The target is an anti-sigma factor antagonist from Actinomycetes: MLTSLTPVTPSSQLTINPSCSSAGAVRVAVAGEIDLSTTGMLQARLLTVLYTLHPHRIEVDLANVPFMDCSGLTVLVAVGLAATRTGCQLRITNPQPIVLRVLDLTGLRGSLTAEFDPAPLVATAAEVTVSAGILVAA

The starting design is a minibinder of 76 residues: SQELRELSQKIISEALYFFAVKLRKIGAENLTRHEKRLVYRAYNIFREAAKERPLSAQAQEGKDILKELVEEIDAN

A model of the two together, with the target as the first chain:
Amino acid sequence: MLTSLTPVTPSSQLTINPSCSSAGAVRVAVAGEIDLSTTGMLQARLLTVLYTLHPHRIEVDLANVPFMDCSGLTVLVAVGLAATRTGCQLRITNPQPIVLRVLDLTGLRGSLTAEFDPAPLVATAAEVTVSAGILVAA
Amino acid sequence: SQELRELSQKIISEALYFFAVKLRKIGAENLTRHEKRLVYRAYNIFREAAKERPLSAQAQEGKDILKELVEEIDAN
Repeated sequence: MLTSLTPVTPSSQLTINPSCSSAGAVRVAVAGEIDLSTTGMLQARLLTVLYTLHPHRIEVDLANVPFMDCSGLTVLVAVGLAATRTGCQLRITNPQPIVLRVLDLTGLRGSLTAEFDPAPLVATAAEVTVSAGILVAA
Repeated sequence: SQELRELSQKIISEALYFFAVKLRKIGAENLTRHEKRLVYRAYNIFREAAKERPLSAQAQEGKDILKELVEEIDAN
């Protein structure tokens, strides 16, 4: 009933709410779908957190994100790399099943999730190359 | 900076290639509705990237795999 008369906001269905979770850590609660129409806003907000608050950790909470495609990974990888240059680690918390599926299919789960001992983002590409070429013989 | 953008593009290109290969191994007939949506979205990402500059060989292979999957999904 309530939605029948309100204007539809077609491309900005993503809400992004940063809050301090502890000294030097910022939790960024994201709600809505992450795709090409929303990634620009997500990237801008995460970079603002990084460069104005100078946290040592950014926790991107995806509990209320029911869908993310690979364009969302582009943002998370780009901001994650930028964060390492300032001594900050970006990680995902609370991925829903389809988001976790994207992370598994792309091999980025270890690097980006807080629920496991993630490899550093930079090392992930190197480890995949080494695993494919060298470790099979053992 | 340009260095970070290039590194992130390399990481994502590899990630999308493995994504495409794993979904091809599963097969279009066995993909869930959400995985089919992911295929269409990933294919569009490669198409948009190719408008900016030529794709690497690995990225082009990933795009070709995704195109085949899209065509198979559309045929059913």

Two binder helices cover the site. The first lies along a largely hydrophobic stretch of the target that includes L73, V77, L81, L105 and L108. The second meets target F67 and C70 and the charged residues E33, D35, D69 and R101. All structures and binding changes here are computed, and none is confirmed by measurement. Each mutant is built on, and compared with, the best design so far, which we call the incumbent.

What is the expected effect of I12R on binding? It is expected to diminish binding sharply. Binder I12, on the first helix, rests against target L73, T74 and V77, and with arginine there the binder cannot be placed reliably. This mostly nonpolar patch probably has no way to accommodate a long, charged side chain.

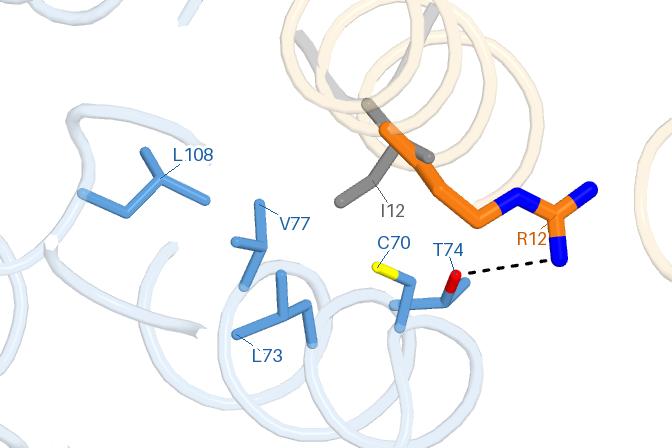
I12R is shown with the old side chain in gray, the new one in orange, and target C70, L73, T74, V77 and L108 in blue. Throughout, dashed lines are the polar contacts of just the one model drawn; the text follows the consensus of the predictions, so the two can differ.

Could L7H cost the binder some of its grip? No, the predicted grip stays about as before. Histidine lies against target L81 just as leucine does, so this first-helix contact seems to tolerate a more polar residue. A tie leaves the incumbent in place.

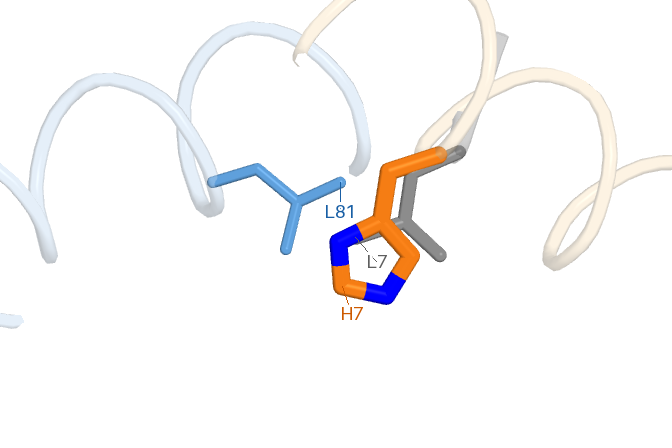
L7H is shown beside target L81.

Would F18K disrupt binding? No, it is predicted to enhance binding greatly. Binder F18, on the first helix, leans on target V128, whereas lysine only grazes target L105, T106 and T124, and the binder repositions. Lysine may suit a partly exposed position or let the helix settle better, but the contacts alone do not explain the gain. This mutant becomes the incumbent.

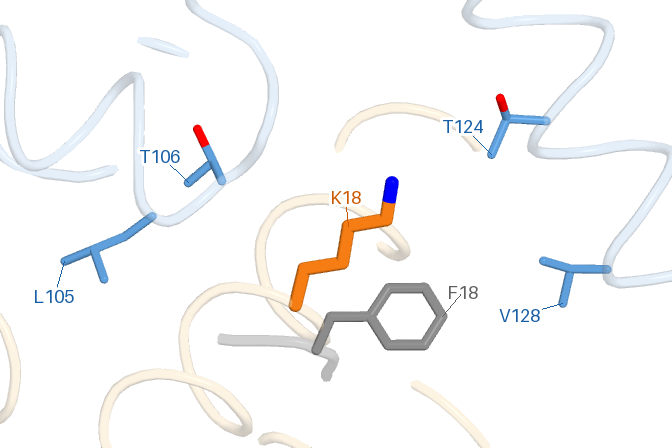
F18K is shown with target L105, T106, T124 and V128.

If L38F goes into the binder, is the complex more or less stable? It is modelled as about equally stable. From the second helix, the ring keeps target D69 and V102 and trades F67 and I98 for C70 and L73, while binder F19 loses target C70. The exchanges appear to cancel, and leucine stays.

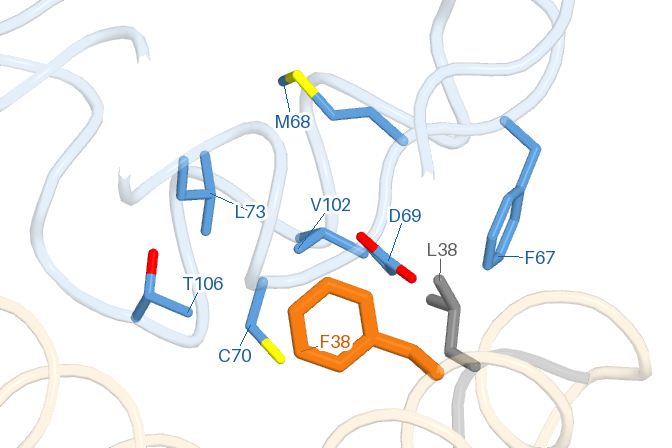
L38F is shown among target F67, D69, C70, L73 and V102.

What is the verdict on L23F? The prediction is strongly detrimental. Both side chains reach target L105 from the first helix, but the binder shifts with phenylalanine. Perhaps the larger, rigid ring fits only at the expense of the overall placement.

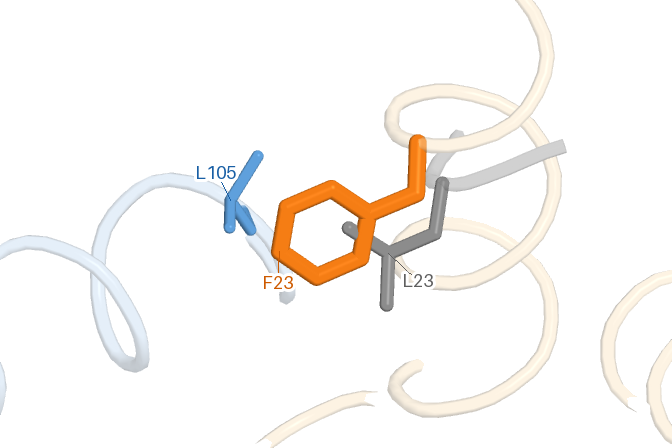
L23F is shown next to target L105.

What should we expect of L23Q at the same position? Expect much weaker binding. The incumbent's leucine contacts target L105, while the glutamine mutant yields no trustworthy arrangement of the complex. Taken with L23F, this suggests that both the shape and the nonpolar character of leucine matter, and it is retained.

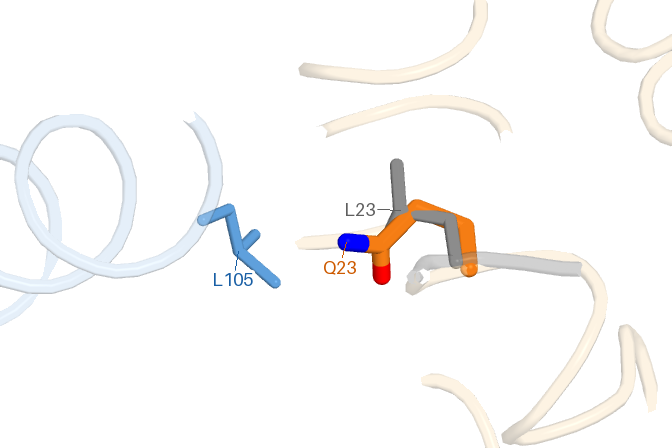
The L23Q mutant is laid onto the incumbent's pose beside target L105.

Could A15R loosen the binder's hold? Yes, the computed hold loosens. Binder A15, midway along the first helix, sits against target T106 and L108. Arginine keeps both and hydrogen-bonds to the backbone of target T106 and G107, and binder S8 gains contacts too. However, the binder moves, its I11 leaves target L81, and its F19 loses a backbone hydrogen bond to target L105. The new bonds apparently do not repay the disturbance.

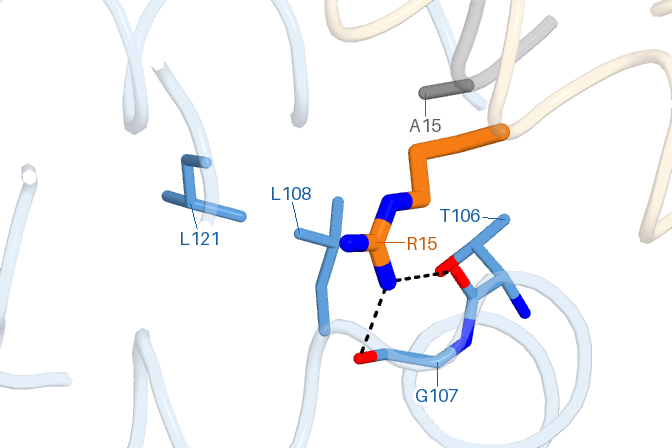
A15R is shown with target T106, G107, L108 and L121.

Would L7M disturb binding? No, predicted binding looks much the same. In the incumbent, binder L7 touches target L81 and V122, and methionine keeps both despite a shift in pose. One flexible hydrophobic side chain seems to stand in for another, and the incumbent is unchanged.

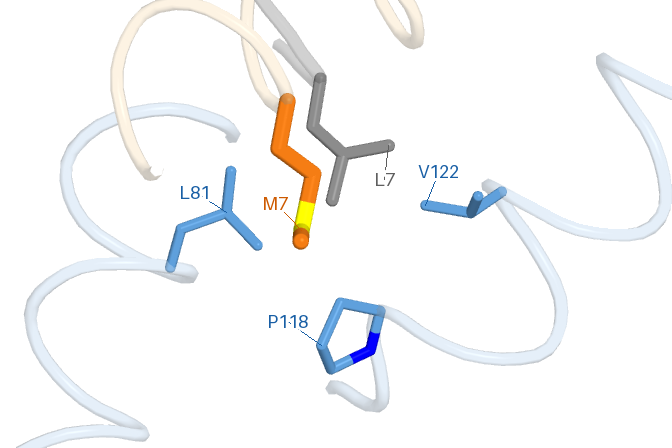
L7M is shown with target L81, P118 and V122.

Does L4K make the complex more or less stable? The modelled complex is far less stable. Near the start of the first helix, binder L4 covers target L81, A82 and R85. Lysine keeps only R85, bringing two positive charges together, and the binder shifts. Lost packing and repulsion probably both contribute.

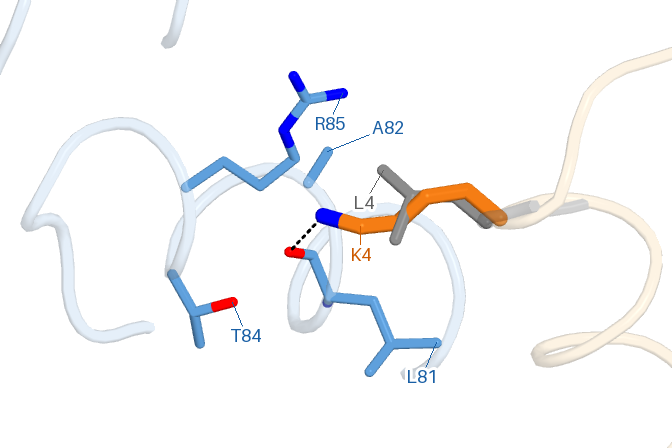
L4K is shown with target L81, A82, T84 and R85.

How should we judge S8L? It is predicted to be neutral. Binder S8 touches target A78, and leucine extends that contact to V77 and L81. As the pose adjusts, though, binder L4 loses target A82 and binder I12 loses target L73. Packing gained at one point on the first helix seems to be paid for at others, so serine stays.

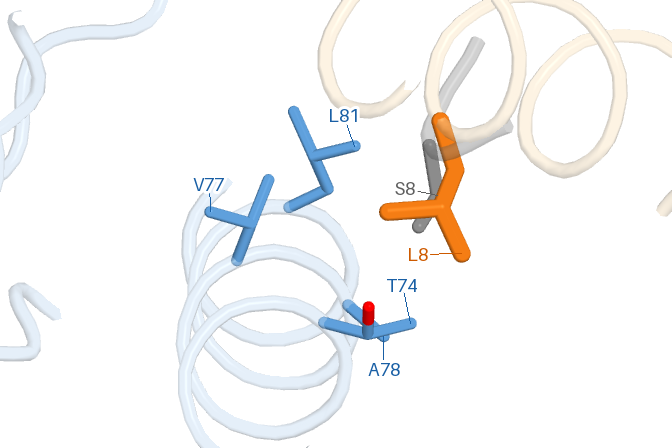
S8L is shown with target T74, V77, A78 and L81.

What is F19I expected to do to binding? It is expected to diminish it greatly. Binder F19 sits against target C70, L105 and T106, and its backbone hydrogen-bonds to that of L105. Isoleucine loses C70 and that bond. In the shifted complex, binder K22 and H34 gain contacts, but binder L38 loses target F67 and I98, and binder R41 loses its salt bridge to target D35. A shorter, branched residue on the first helix thus seems to unsettle the second as well.

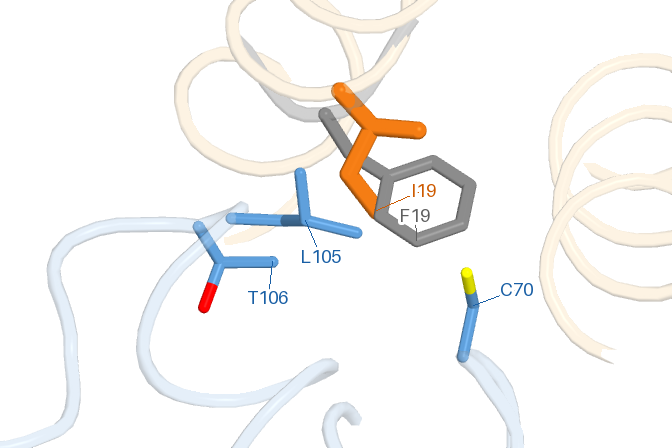
F19I is shown with target C70, L105 and T106.

Could E48A cost any grip? No, the computed grip is about the same. Neither glutamate nor alanine makes a lasting target contact from this second-helix position, so there is probably little to gain or lose. The mutation is not kept.

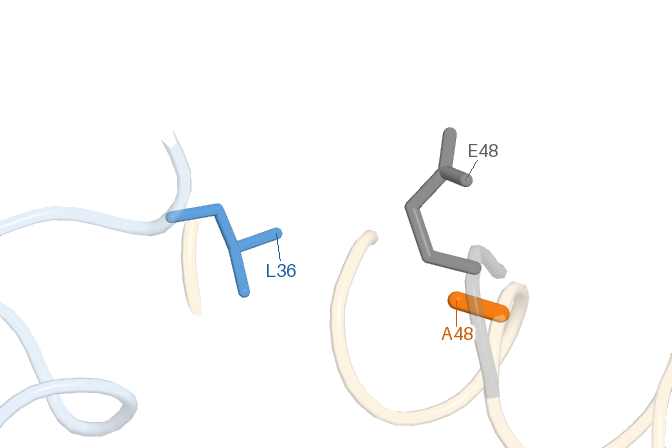
E48A is shown with target L36.

Would A15M disrupt binding? Yes, severe disruption is predicted. Methionine keeps target T106 and L108 and reaches L73, but binder I12 loses target L73 and V77, and the backbone bond from binder F19 to target L105 disappears. Since arginine also breaks that bond, position 15 appears to need a small residue that lets the helix lie close.

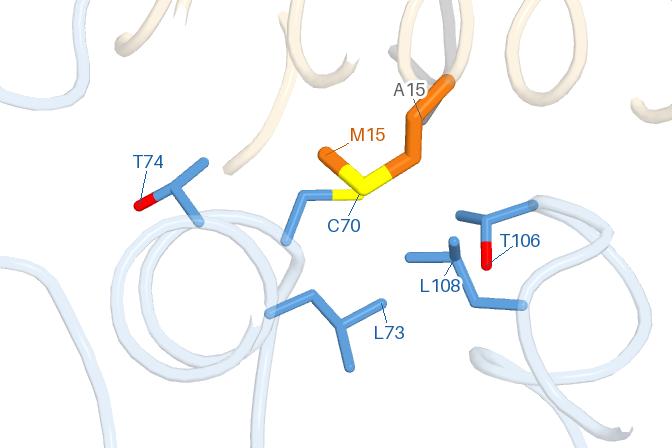
A15M is shown among target C70, L73, T74, T106 and L108.

With F19Q in the binder, is the complex more or less stable? It is computed to be much less stable. Glutamine preserves the backbone bond and the contacts with target L105 and T106, but misses C70. The binder moves, its L7 losing target V122 and its I11 losing target L121. The backbone bond alone is evidently not enough, and both replacements at 19 point to the value of the aromatic ring.

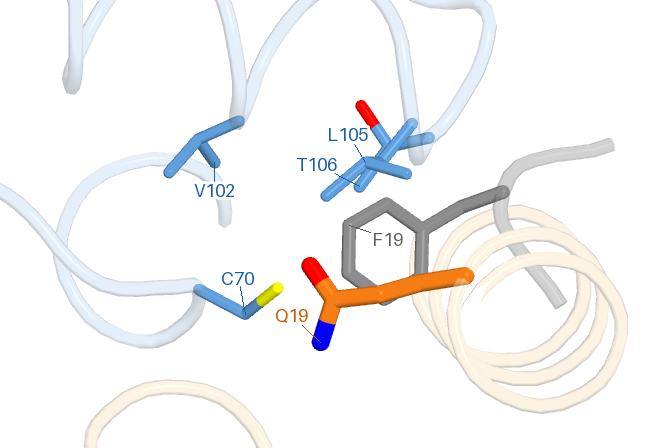
F19Q is shown with target C70, V102, L105 and T106.

And the verdict on E14P? The prediction is neutral. Binder E14 only brushes target T124, A125 and V128, and proline makes no persistent contact, while binder E35 gains packing against target R101. Proline usually strains a helix, yet no net penalty shows at this first-helix position. Glutamate stays.

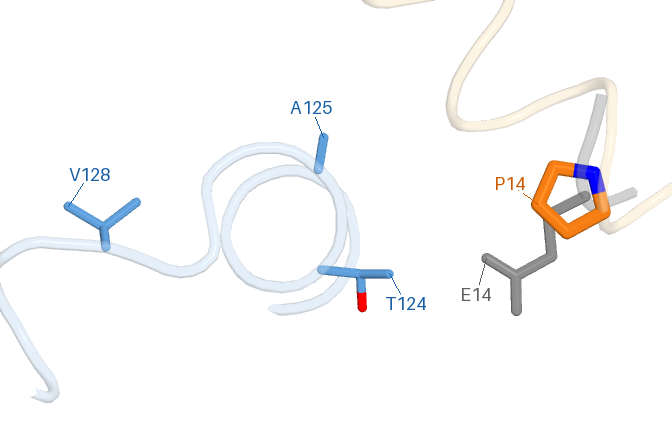
E14P is shown with target T124, A125 and V128.

What effect do we expect from I12Q? We expect a large loss of binding. Of isoleucine's target partners L73, T74 and V77, glutamine keeps only T74, and binder I11 comes off target L81 as the pose changes. A neutral polar residue fares badly here, as a charged one does, which suggests that this patch needs hydrophobic packing.

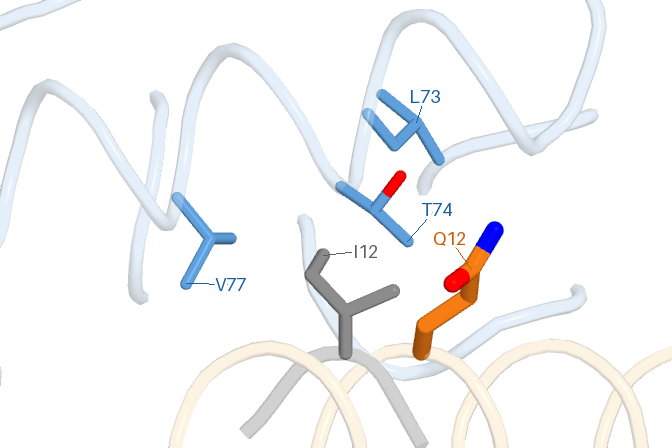
I12Q is shown with target L73, T74 and V77.

Might I45K weaken the grip? No, the modelled grip holds about level. On the second helix, binder I45 meets target C70 and S71. Lysine retains only C70, the pose shifts, and binder F19 loses its own contact with that cysteine. The hydrocarbon stem of lysine may substitute well enough, but the incumbent stands.

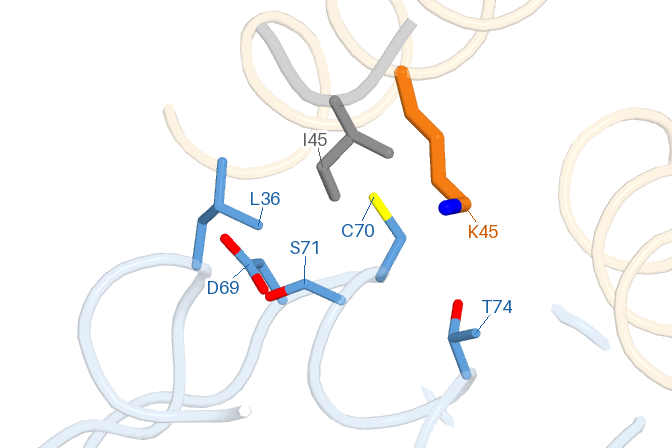
I45K is shown with target D69, C70, S71 and T74.

Would R41S disrupt binding? No, it is predicted to enhance binding. Binder R41, on the second helix, forms salt bridges with target D35 and D69 and lies against F67. Serine gives these up, but still touches target D69 and hydrogen-bonds to it and to the backbone of C70 and S71. The binder resettles: its H34 gains target F67, while its L4, L38 and I45 lose target L81, I98 and S71 respectively. Short-range hydrogen bonds may be worth more here than salt bridges from a long, flexible side chain. This mutant becomes the incumbent.

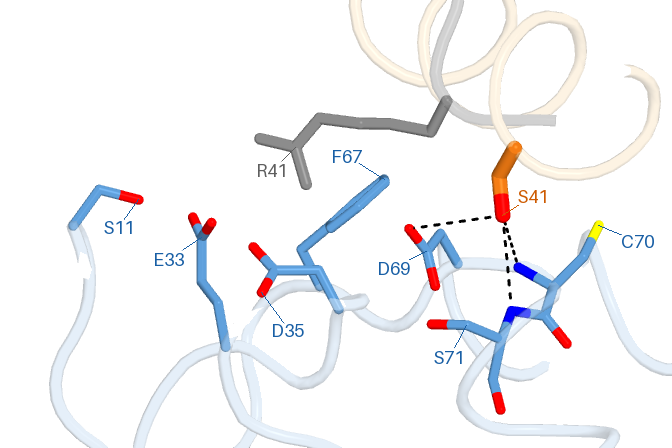
R41S is shown with target D35, F67, D69, C70 and S71.

If K22S goes in, is the complex more or less stable? Its predicted stability is about equal. Binder K22, on the first helix, hydrogen-bonds to the backbone of target D104 and rests on L105. Serine scarcely reaches target L105, and binder L23 loses that contact too. The contacts do not explain why these losses cost so little. Lysine is kept.

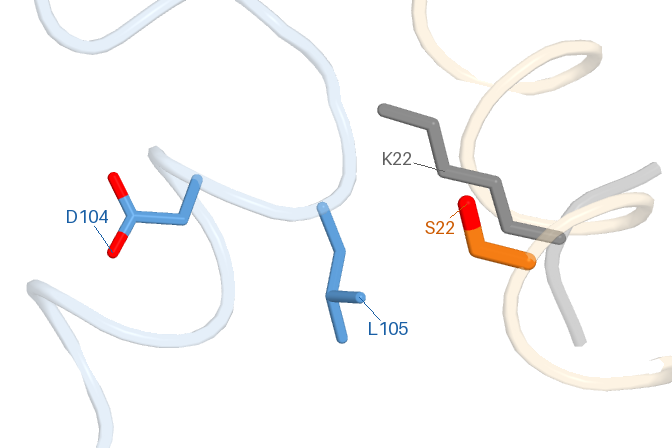
K22S is shown with target D104 and L105.

The best design of the series carries F18K and R41S and is predicted to bind far better than the start: SQELRELSQKIISEALYKFAVKLRKIGAENLTRHEKRLVYSAYNIFREAAKERPLSAQAQEGKDILKELVEEIDAN

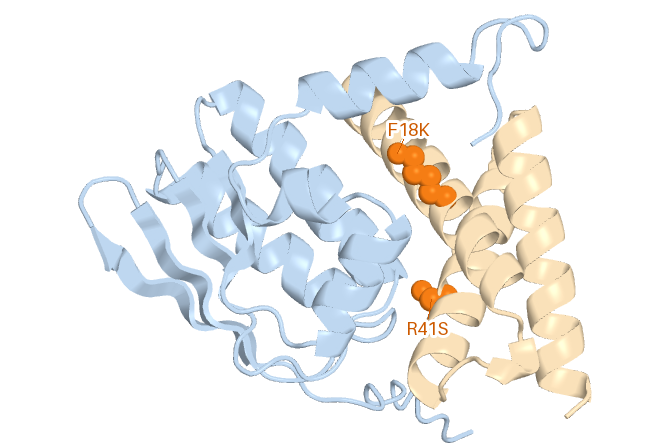
The whole final complex is shown with the target in pale blue, the binder in pale orange, and the side chains changed by F18K and R41S as orange spheres.

What, then, does this target want from a binder? The predictions favor a closely fitted hydrophobic face on the first helix: leucine at 4 against target A82 and R85, isoleucine at 12 against target L73, T74 and V77, phenylalanine at 19 against target L105 and T106, and leucine at 23 against target L105. Among these, binder position 15 does best as a small alanine. The predictions also prefer lysine to phenylalanine at binder position 18, and serine to arginine at 41, where it can hydrogen-bond to target D69 and the neighbouring backbone.

Binder positions 7, 8, 14, 22, 38, 45 and 48 tolerate the replacements tried, without clear benefit. The predictions argue against charged or polar residues at 12, a positive charge at 4 beside target R85, and bulk at 15. At 19 and 23, they disfavor both a polar residue and a hydrophobic one of a different shape.